The target is corrinoid adenosyltransferase from Candidatus Venteria ishoeyi.

Target sequence: MKNLIYTRRGDQGETGLAGGIRIGKDKLRIEVLGDIDELNASLGLLLSETVPEPVATQLRHTQSLLFEMGAELSMPTQAARIQTADTQALETAIDHMQAKLTPLTRFILPAGNRSMALCHLCRTICRRCERHLVALGQHTTGENNEQAEINPDSLCFLNRLSDFLFVAARFTGYQQQQGEHYWQSRTN

Starting minibinder: RRKYKTKEDRYDAIFLREQLFIAQFLLEMVEASDDKSENDKALIEFLRALIERIEKELAKLTF

Backbone model:
């Protein structure tokens, strides 16, 4: 069943449609790989800024894991590379930083100094990557479960990485004695 | 006022506009520097490419 491109469920009227479905899956996979590469590059730019050492330490580890995630996605029939422990390491780092921060009661605008803003930019790139990875998983699960399942630990990792980057922005501001900017609705 | 094809497209546009805002904010800060390091130049190049992609994606969500 792995070679189902020529099966009855993939072919809808003309060969271009059936080939288009496979091409669309391959194109989406390539797009997600590009998103991971972009995310990794953005973390490299963030590491070139002044950030607290707990943030820098986790970011360097994260860059290695994003390389592993890219390899995993390039070779979906091989063993999973991202593990539950990788998400747990993010959670541990978040908890340590949050212990030093005041609880939030309002939304924060992604502003502050350059390092804080770059944390938030990385966060938005990570969220886009996660959304595209979810979309890839939905596409493949509906057609061929044997080849196209997405490692759920990779989804969990990206989801938590967004949380880490949010807290890292706050923690960077805390260490640099920067204020936070709260969102206010325009329609008051 | 922009029109969106679906609710999902409107939600996607809100997300992309947040990303665009941050990228433009960063670009403005880095471009204001008088003496640009190699890291500054790398960041500018990254931000310009990202902004262009976001603007293209936003254009696809409206008519």
């Amino acid at each position: 069943m792995k070679n189902l491109i020529y099966t009855r469920r993939g072919d809808q009227g003309e060969t271009g449609l059936a080939g288009g479905i496979r091409i669309g899956k391959d194109k989406l996979r390539i797009e997600v790989l590009g998103d991971i590469d972009e995310l990794n590059a953005s973390l490299g730019l963030l590491l070139s800024e002044t950030v607290p050492e707990p943030v820098a330490t986790q970011l360097r580890h994260t860059q290695s894991l994003l390389f592993e995630m890219g390899a995993e996605l390039s070779m979906p029939t091989q063993a999973a590379r991202i593990q539950t422990a990788d998400t747990q390491a993010l959670e541990t780092a978040i908890d340590h930083m949050q212990a030093k921060l005041t609880p939030l009661t309002r939304f924060i605008l992604p502003a502050g100094n350059r390092s804080m803003a770059l944390c938030h930019l990385c966060r938005t790139i990570c969220r886009r990557c996660e959304r595209h990875l979810v979309a890839l998983g939905q596409h493949t699960t509906g057609e061929n479960n044997e080849q196209a399942e997405i490692n759920p630990d990779s989804l969990c990792f990206l989801n938590r990485l967004s949380d880490f980057l949010f807290v890292a922005a706050r923690f960077t501001g805390y260490q640099q004695q920067q204020g936070e900017h709260y969102w206010q609705s325009r329609t008051n | 006022r922009r029109k969106y094809k679906t609710k999902e497209d409107r939600y996607d546009a809100i997300f992309l506009r947040e990303q665009l805002f941050i990228a433009q904010f960063l670009l403005e800060m880095v471009e204001a520097s008088d003496d640009k390091s190699e890291n500054d130049k790398a960041l500018i190049e990254f931000l310009r490419a990202l902004i262009e992609r976001i603007e293209k994606e936003l254009a696809k969500l409206t008519f």

All structures and outcomes here are model predictions, and none has been tested experimentally.

## Step 1: Positions 12, 43 and 47

Problem: The binder's Asp12 forms a salt bridge with target Arg131, Leu43 packs against target Leu118, and Leu47 grazes target Leu121. Rate Asp12→Ser, Leu43→Asp and Leu47→Glu together for predicted binding: helps, hurts or neutral?

Solution: Hurts, badly, so the starting design remains the baseline. The variant cannot be placed reliably on the target. Acids facing leucines and a lost salt bridge could each contribute.

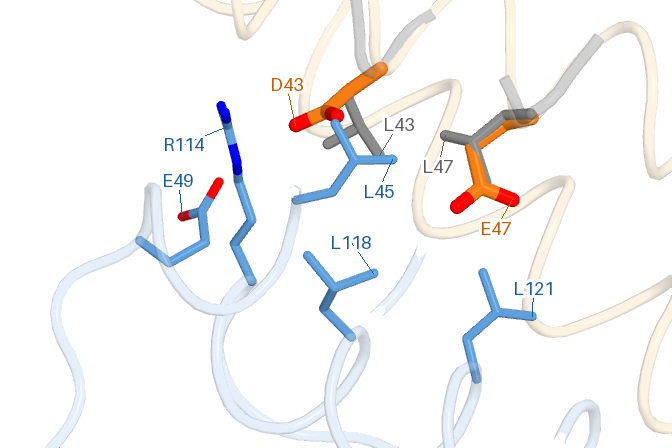
Leu43→Asp and Leu47→Glu overlaid on the earlier pose, with old side chains gray, new ones orange, and target residues, including Leu118 and Leu121, blue. Dashes in these pictures mark polar contacts in a single prediction; the description keeps to bonds found in a majority of the models.

## Step 2: Positions 19 and 39

Problem: The binder's Gln19 hydrogen-bonds to target Thr124 and Arg128, and Asn39 rests against target Ser48. Is the variant with Gln19→Thr and Asn39→His predicted to bind more poorly than the baseline?

Solution: No, it is predicted to bind better, and it becomes the baseline. Thr19 keeps the Thr124 bond, while His39 adds packing on target Leu45 and a hydrogen bond to target Glu49. The ring's reach may help, though neither mutation is tried alone.

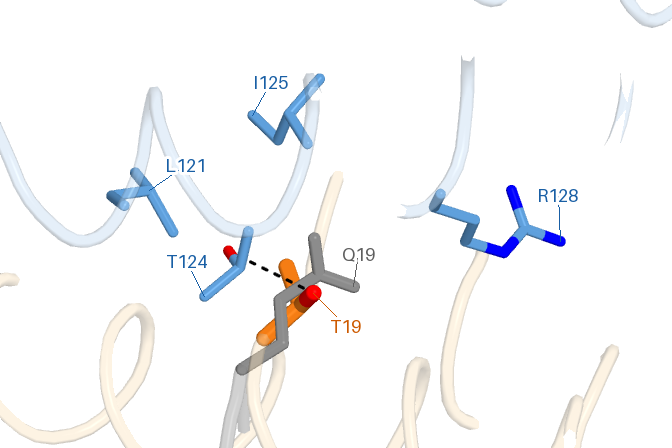
Gln19→Thr beside target Thr124 and Arg128.

## Step 3: Position 43

Problem: On the binder's second helix, Leu43 packs against target Leu45 and Leu118. Should we expect Leu43→Val to boost binding?

Solution: No, expect a decline, so the baseline stays. Valine keeps Leu45 but loses Leu118, probably because it is too short to span both.

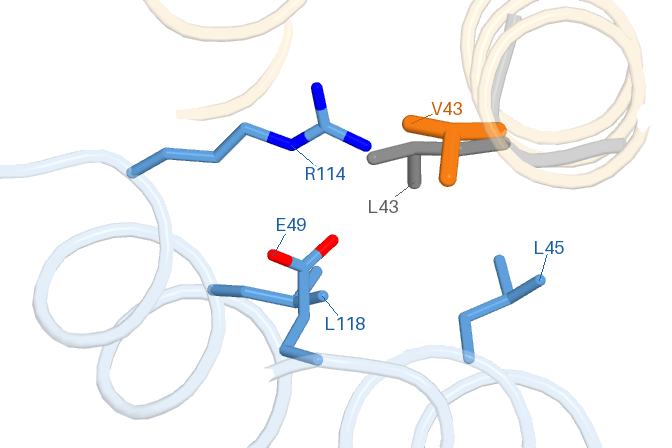
Leu43→Val with target Leu45 and Leu118.

## Step 4: Positions 11, 15 and 26

Problem: The binder's Tyr11 skims target Arg131, Phe15 lies against target Arg127 and Arg131, and Leu26 contacts target Arg114, Ala117 and Leu118. If Tyr11→Gln, Phe15→Ala and Leu26→Ile were the only differences from the baseline, would predicted binding remain the same?

Solution: No, it would increase, making this the new baseline. Gln11 stays peripheral, Ala15 makes no lasting contact, and Ile26 trades Arg114 for target Leu121, while binder Leu43 picks up Arg114. The contacts do not clearly explain the gain.

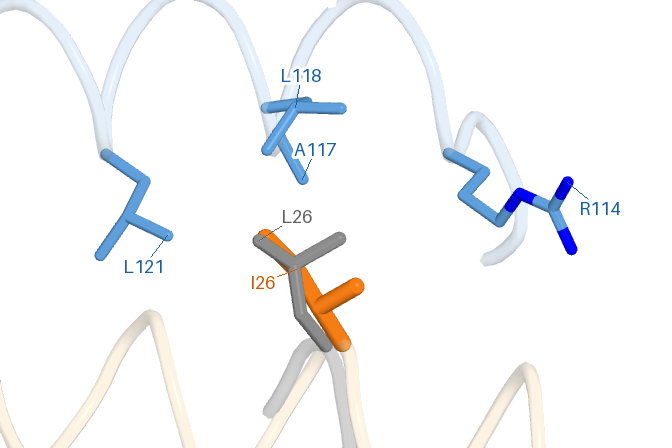
Leu26→Ile among target Arg114, Ala117, Leu118 and Leu121.

## Step 5: Position 43

Problem: The binder's Leu43 now touches target Leu45, Arg114 and Leu118. Tag the Leu43→Gln variant's predicted binding: better, worse or tie.

Solution: Worse, and the baseline stays. Glutamine keeps Leu45 and hydrogen-bonds to target Glu49 and Arg114, but loses Leu118, as valine does. Polar bonds apparently cannot replace that hydrophobic packing.

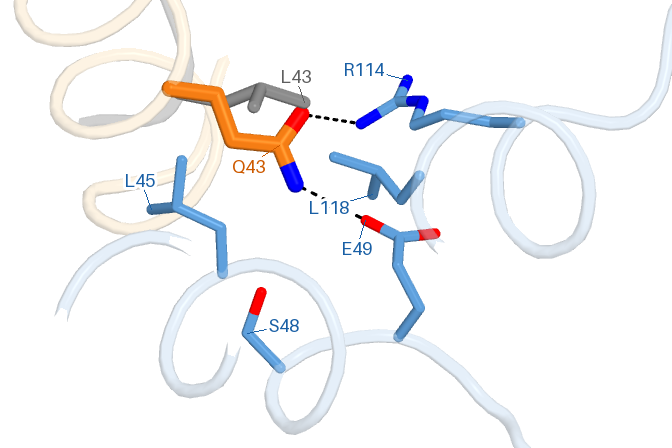
Leu43→Gln with target Leu45, Glu49, Arg114 and Leu118.

## Step 6: Positions 22, 25 and 50

Problem: The binder's Ile22 packs on target His120 and Leu121, Phe25 on target Ala117, and Leu50 on Leu121. Would Ile22→Val, Phe25→Ile and Leu50→Met together make predicted binding worse or better?

Solution: Neither, so the baseline holds. Val22 loses His120, Ile25 has no steady contact, and binder Glu18 loses its salt bridge to target Arg123. Met50 additionally reaches target Glu38 and Ile125, perhaps offsetting the losses.

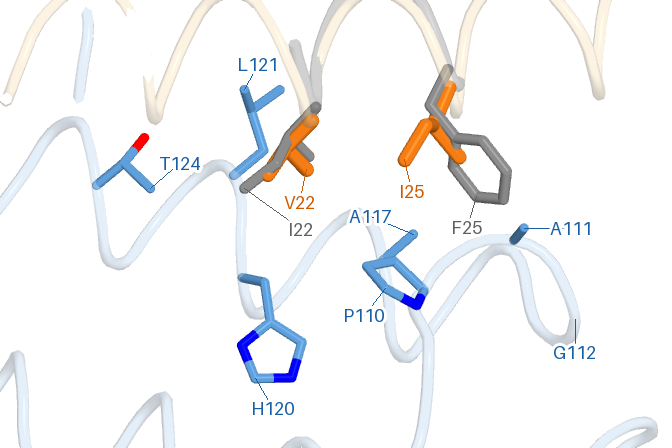
Ile22→Val and Phe25→Ile near target Ala117, His120 and Leu121.

## Step 7: Positions 25, 26 and 53

Problem: The binder's Phe25 touches target Ala117, and Ile26 touches target Ala117, Leu118 and Leu121. Its Arg53 pairs with target Asp35 and Glu38, close to the like-charged target Arg128. Rate Phe25→Tyr, Ile26→Leu and Arg53→Lys together for predicted binding: helps, hurts or neutral?

Solution: Neutral, leaving the baseline unchanged. Tyr25 adds target Ala111 and a hydrogen bond to the backbone of target Gly112, Leu26 adds target Arg114, and Lys53 keeps only Glu38. Each swap conserves side-chain character, which may explain the tie.

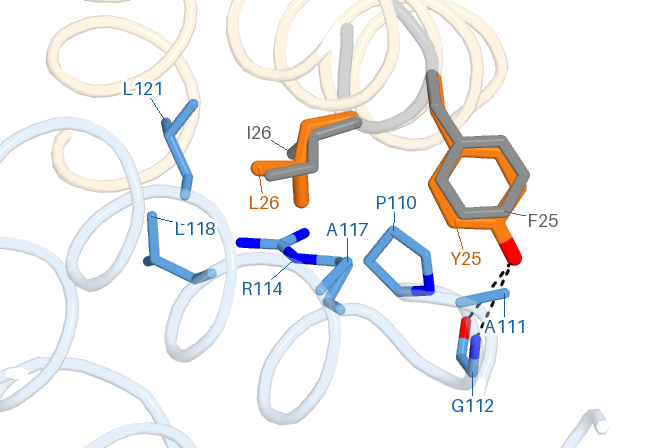
Ile26→Leu and Phe25→Tyr near target Gly112, Arg114 and Ala117.

## Step 8: Positions 8, 46 and 53

Problem: The binder's Glu8 brushes target Arg131, Phe46 packs on target Glu38, Ala41, Ser42 and Leu45, and Arg53 pairs with target Asp35 and Glu38. Is the variant with Glu8→Ala, Phe46→Lys and Arg53→Lys predicted to bind more poorly?

Solution: Yes, far more poorly, and it is dropped. No trustworthy bound arrangement emerges. Replacing a well-packed ring with a charge makes Phe46→Lys the likeliest cause, though it is not isolated.

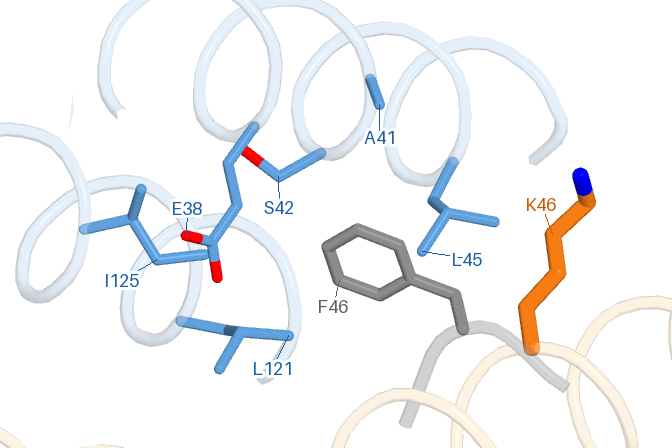
Phe46→Lys with target Glu38, Ala41, Ser42 and Leu45.

## Step 9: Positions 18, 22 and 53

Problem: The binder's Glu18 pairs with target Arg123 and touches target Thr124, Ile22 sits against target His120 and Leu121, and Arg53 pairs with target Asp35 and Glu38. Should we expect Glu18→Gln, Ile22→Phe and Arg53→Leu to boost binding?

Solution: No, expect a steep decline, so the baseline stays. The variant's placement is uncertain. Removing charges that form salt bridges, crowding position 22 with a ring, or both could be responsible.

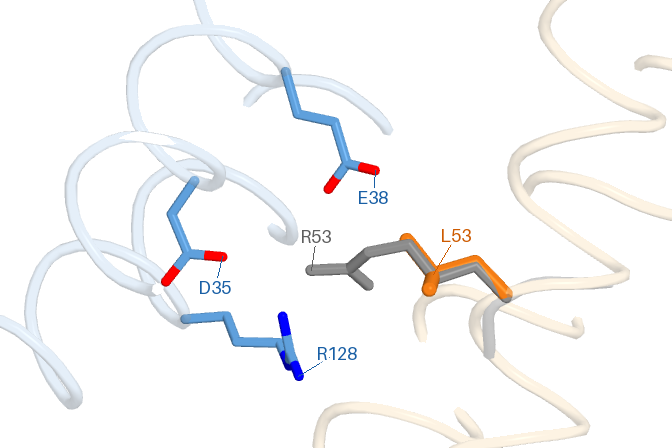
Arg53→Leu overlaid on the earlier pose, near target Asp35, Glu38 and Arg128.

## Step 10: Position 53

Problem: The binder's Arg53 lies near target Arg128 while pairing with target Asp35 and Glu38. If Arg53→Lys were the only difference from the baseline, would predicted binding remain the same?

Solution: Yes, about the same, and arginine is retained. Lysine loses Asp35 but keeps Glu38 and remains near Arg128. Either positive side chain seems adequate.

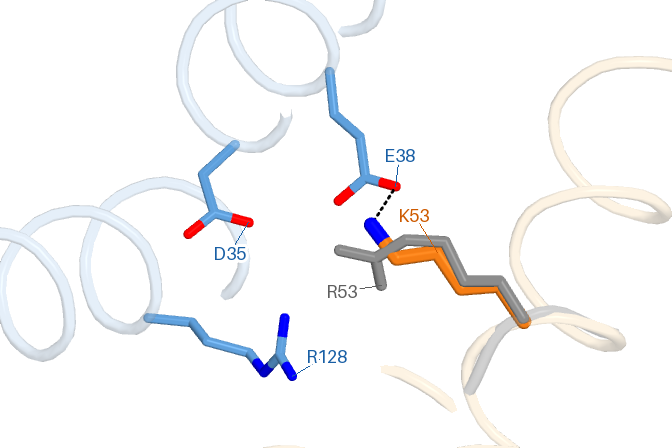
Arg53→Lys with target Asp35, Glu38 and Arg128.

## Step 11: Position 19

Problem: On the binder's first helix, Thr19 hydrogen-bonds to target Thr124. Tag the Thr19→Glu variant's predicted binding: better, worse or tie.

Solution: Better, and it becomes the baseline. Glu19 packs along target Thr124 and Ile125 and forms a salt bridge with target Arg128. Its length and negative charge probably outweigh the lost hydrogen bond.

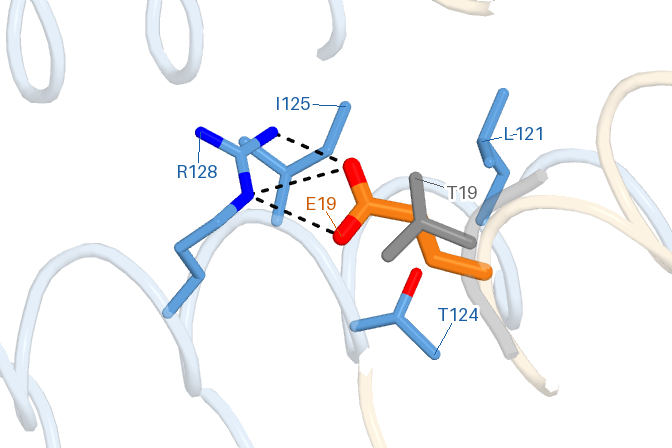
Thr19→Glu with target Thr124, Ile125 and Arg128.

## Step 12: Position 26

Problem: The binder's Ile26 nestles against target Ala117, Leu118 and Leu121. Would Ile26→Leu make predicted binding worse or better?

Solution: Neither, so isoleucine stays. Leucine keeps those partners and adds target Arg114, while binder Met29 loses target Gly112. Both isomers seem to fit, suggesting that the gain in step 4 owes more to Tyr11→Gln, Phe15→Ala or both.

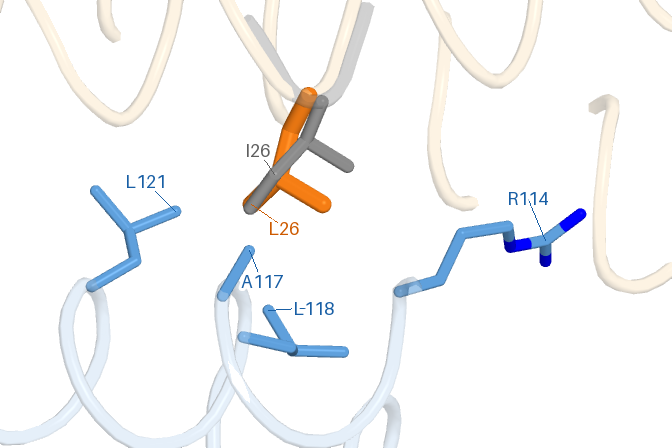
Ile26→Leu among target Arg114, Ala117, Leu118 and Leu121.

## Step 13: Positions 25 and 53

Problem: The binder's Phe25 rests on target Ala117, and Arg53 now pairs only with target Glu38. Rate Phe25→Tyr with Arg53→Lys for predicted binding: helps, hurts or neutral?

Solution: Neutral, and neither is kept. Tyr25 again reaches target Ala111 and the Gly112 backbone. Lys53, near target Arg128, pairs with both Glu38 and target Asp35. The Asp35 bridge comes and goes with either side chain, so it is probably secondary.

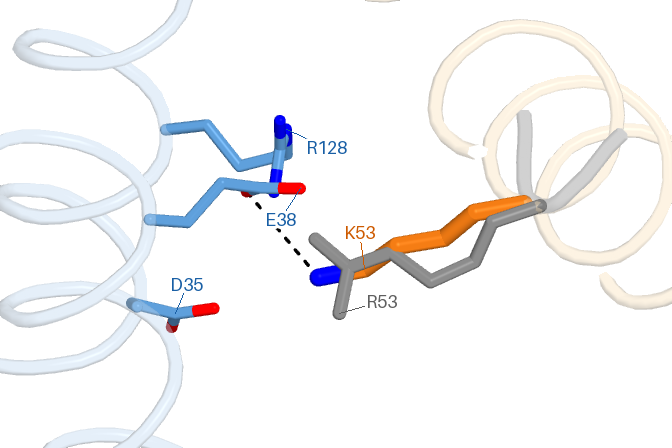
Arg53→Lys beside target Asp35, Glu38 and Arg128.

## Step 14: Positions 1 and 29

Problem: The binder's Arg1 has no stable target contact, and Met29 packs on target Gly112 and Arg114. Is the variant with Arg1→Ser and Met29→Gln predicted to bind more poorly?

Solution: No, about equally, and the baseline stands. Ser1 is likewise uninvolved, Gln29 only grazes methionine's partners, and binder Ile26 gains Arg114. Methionine's packing seems dispensable.

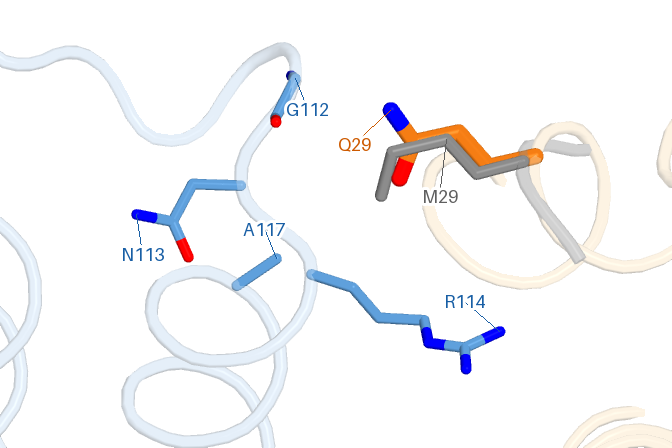
Met29→Gln near target Gly112 and Arg114.

## Step 15: Positions 19, 25 and 29

Problem: The binder's Glu19 pairs with target Arg128 and lies along target Thr124 and Ile125. Its Phe25 contacts target Ala117, and Met29 contacts target Gly112 and Arg114. Should we expect Glu19→Val, Phe25→Ser and Met29→Tyr to boost binding?

Solution: No, expect a sharp decline, so the baseline stays. No dependable complex is predicted. Valine cannot form the salt bridge, serine offers little packing, and tyrosine may crowd the target's loop, but their effects cannot be separated.

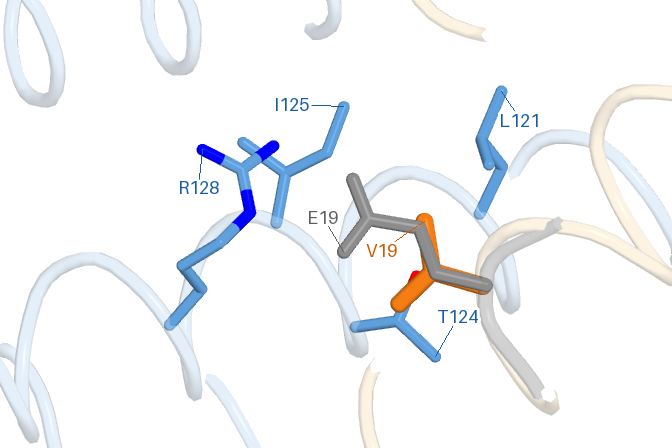
Glu19→Val overlaid on the earlier pose, near target Thr124, Ile125 and Arg128.

## What the target wants

The best design comes from step 11 and is predicted to bind far better than the start. It carries Tyr11→Gln, Phe15→Ala, Gln19→Glu (by way of threonine), Leu26→Ile and Asn39→His.

Final sequence: RRKYKTKEDRQDAIALREELFIAQFILEMVEASDDKSEHDKALIEFLRALIERIEKELAKLTF

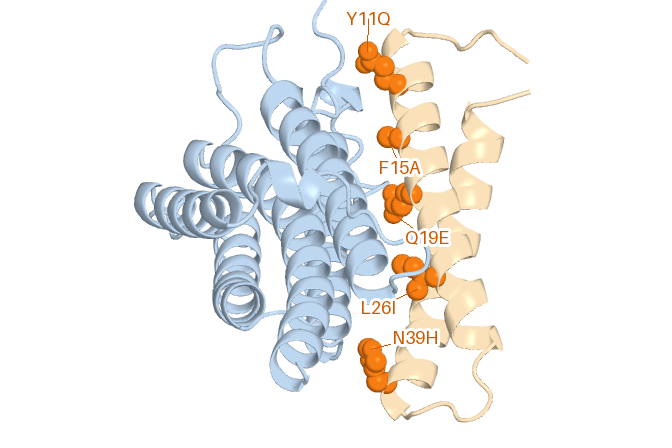
The final complex, with the target pale blue, the binder pale orange, and side chains that differ from the start as orange spheres.

The predictions favor a hydrophobic center over target Leu45, Ala117, Leu118, Leu121 and Ile125, supplied by binder Ile22, isoleucine or leucine at 26, Leu43, Phe46 and Leu50. Position 43 gives the clearest lesson, since both a shorter and a polar side chain lose Leu118 and weaken predicted binding.

Around that center, they favor complementary charges. Binder Glu19 facing target Arg128 is the best-supported gain. Binder Asp12, Glu18 and Asp40 meet target Arg131, Arg123 and Arg114, respectively, and arginine or lysine at 53 meets target Glu38. Binder His39 suits target Leu45 and Glu49, while position 15 needs no ring, and positions 25 and 29 tolerate some change.

The predictions argue against putting charges in the hydrophobic center or combining lost salt bridges with bulkier side chains, although both warnings rest on mutations made together.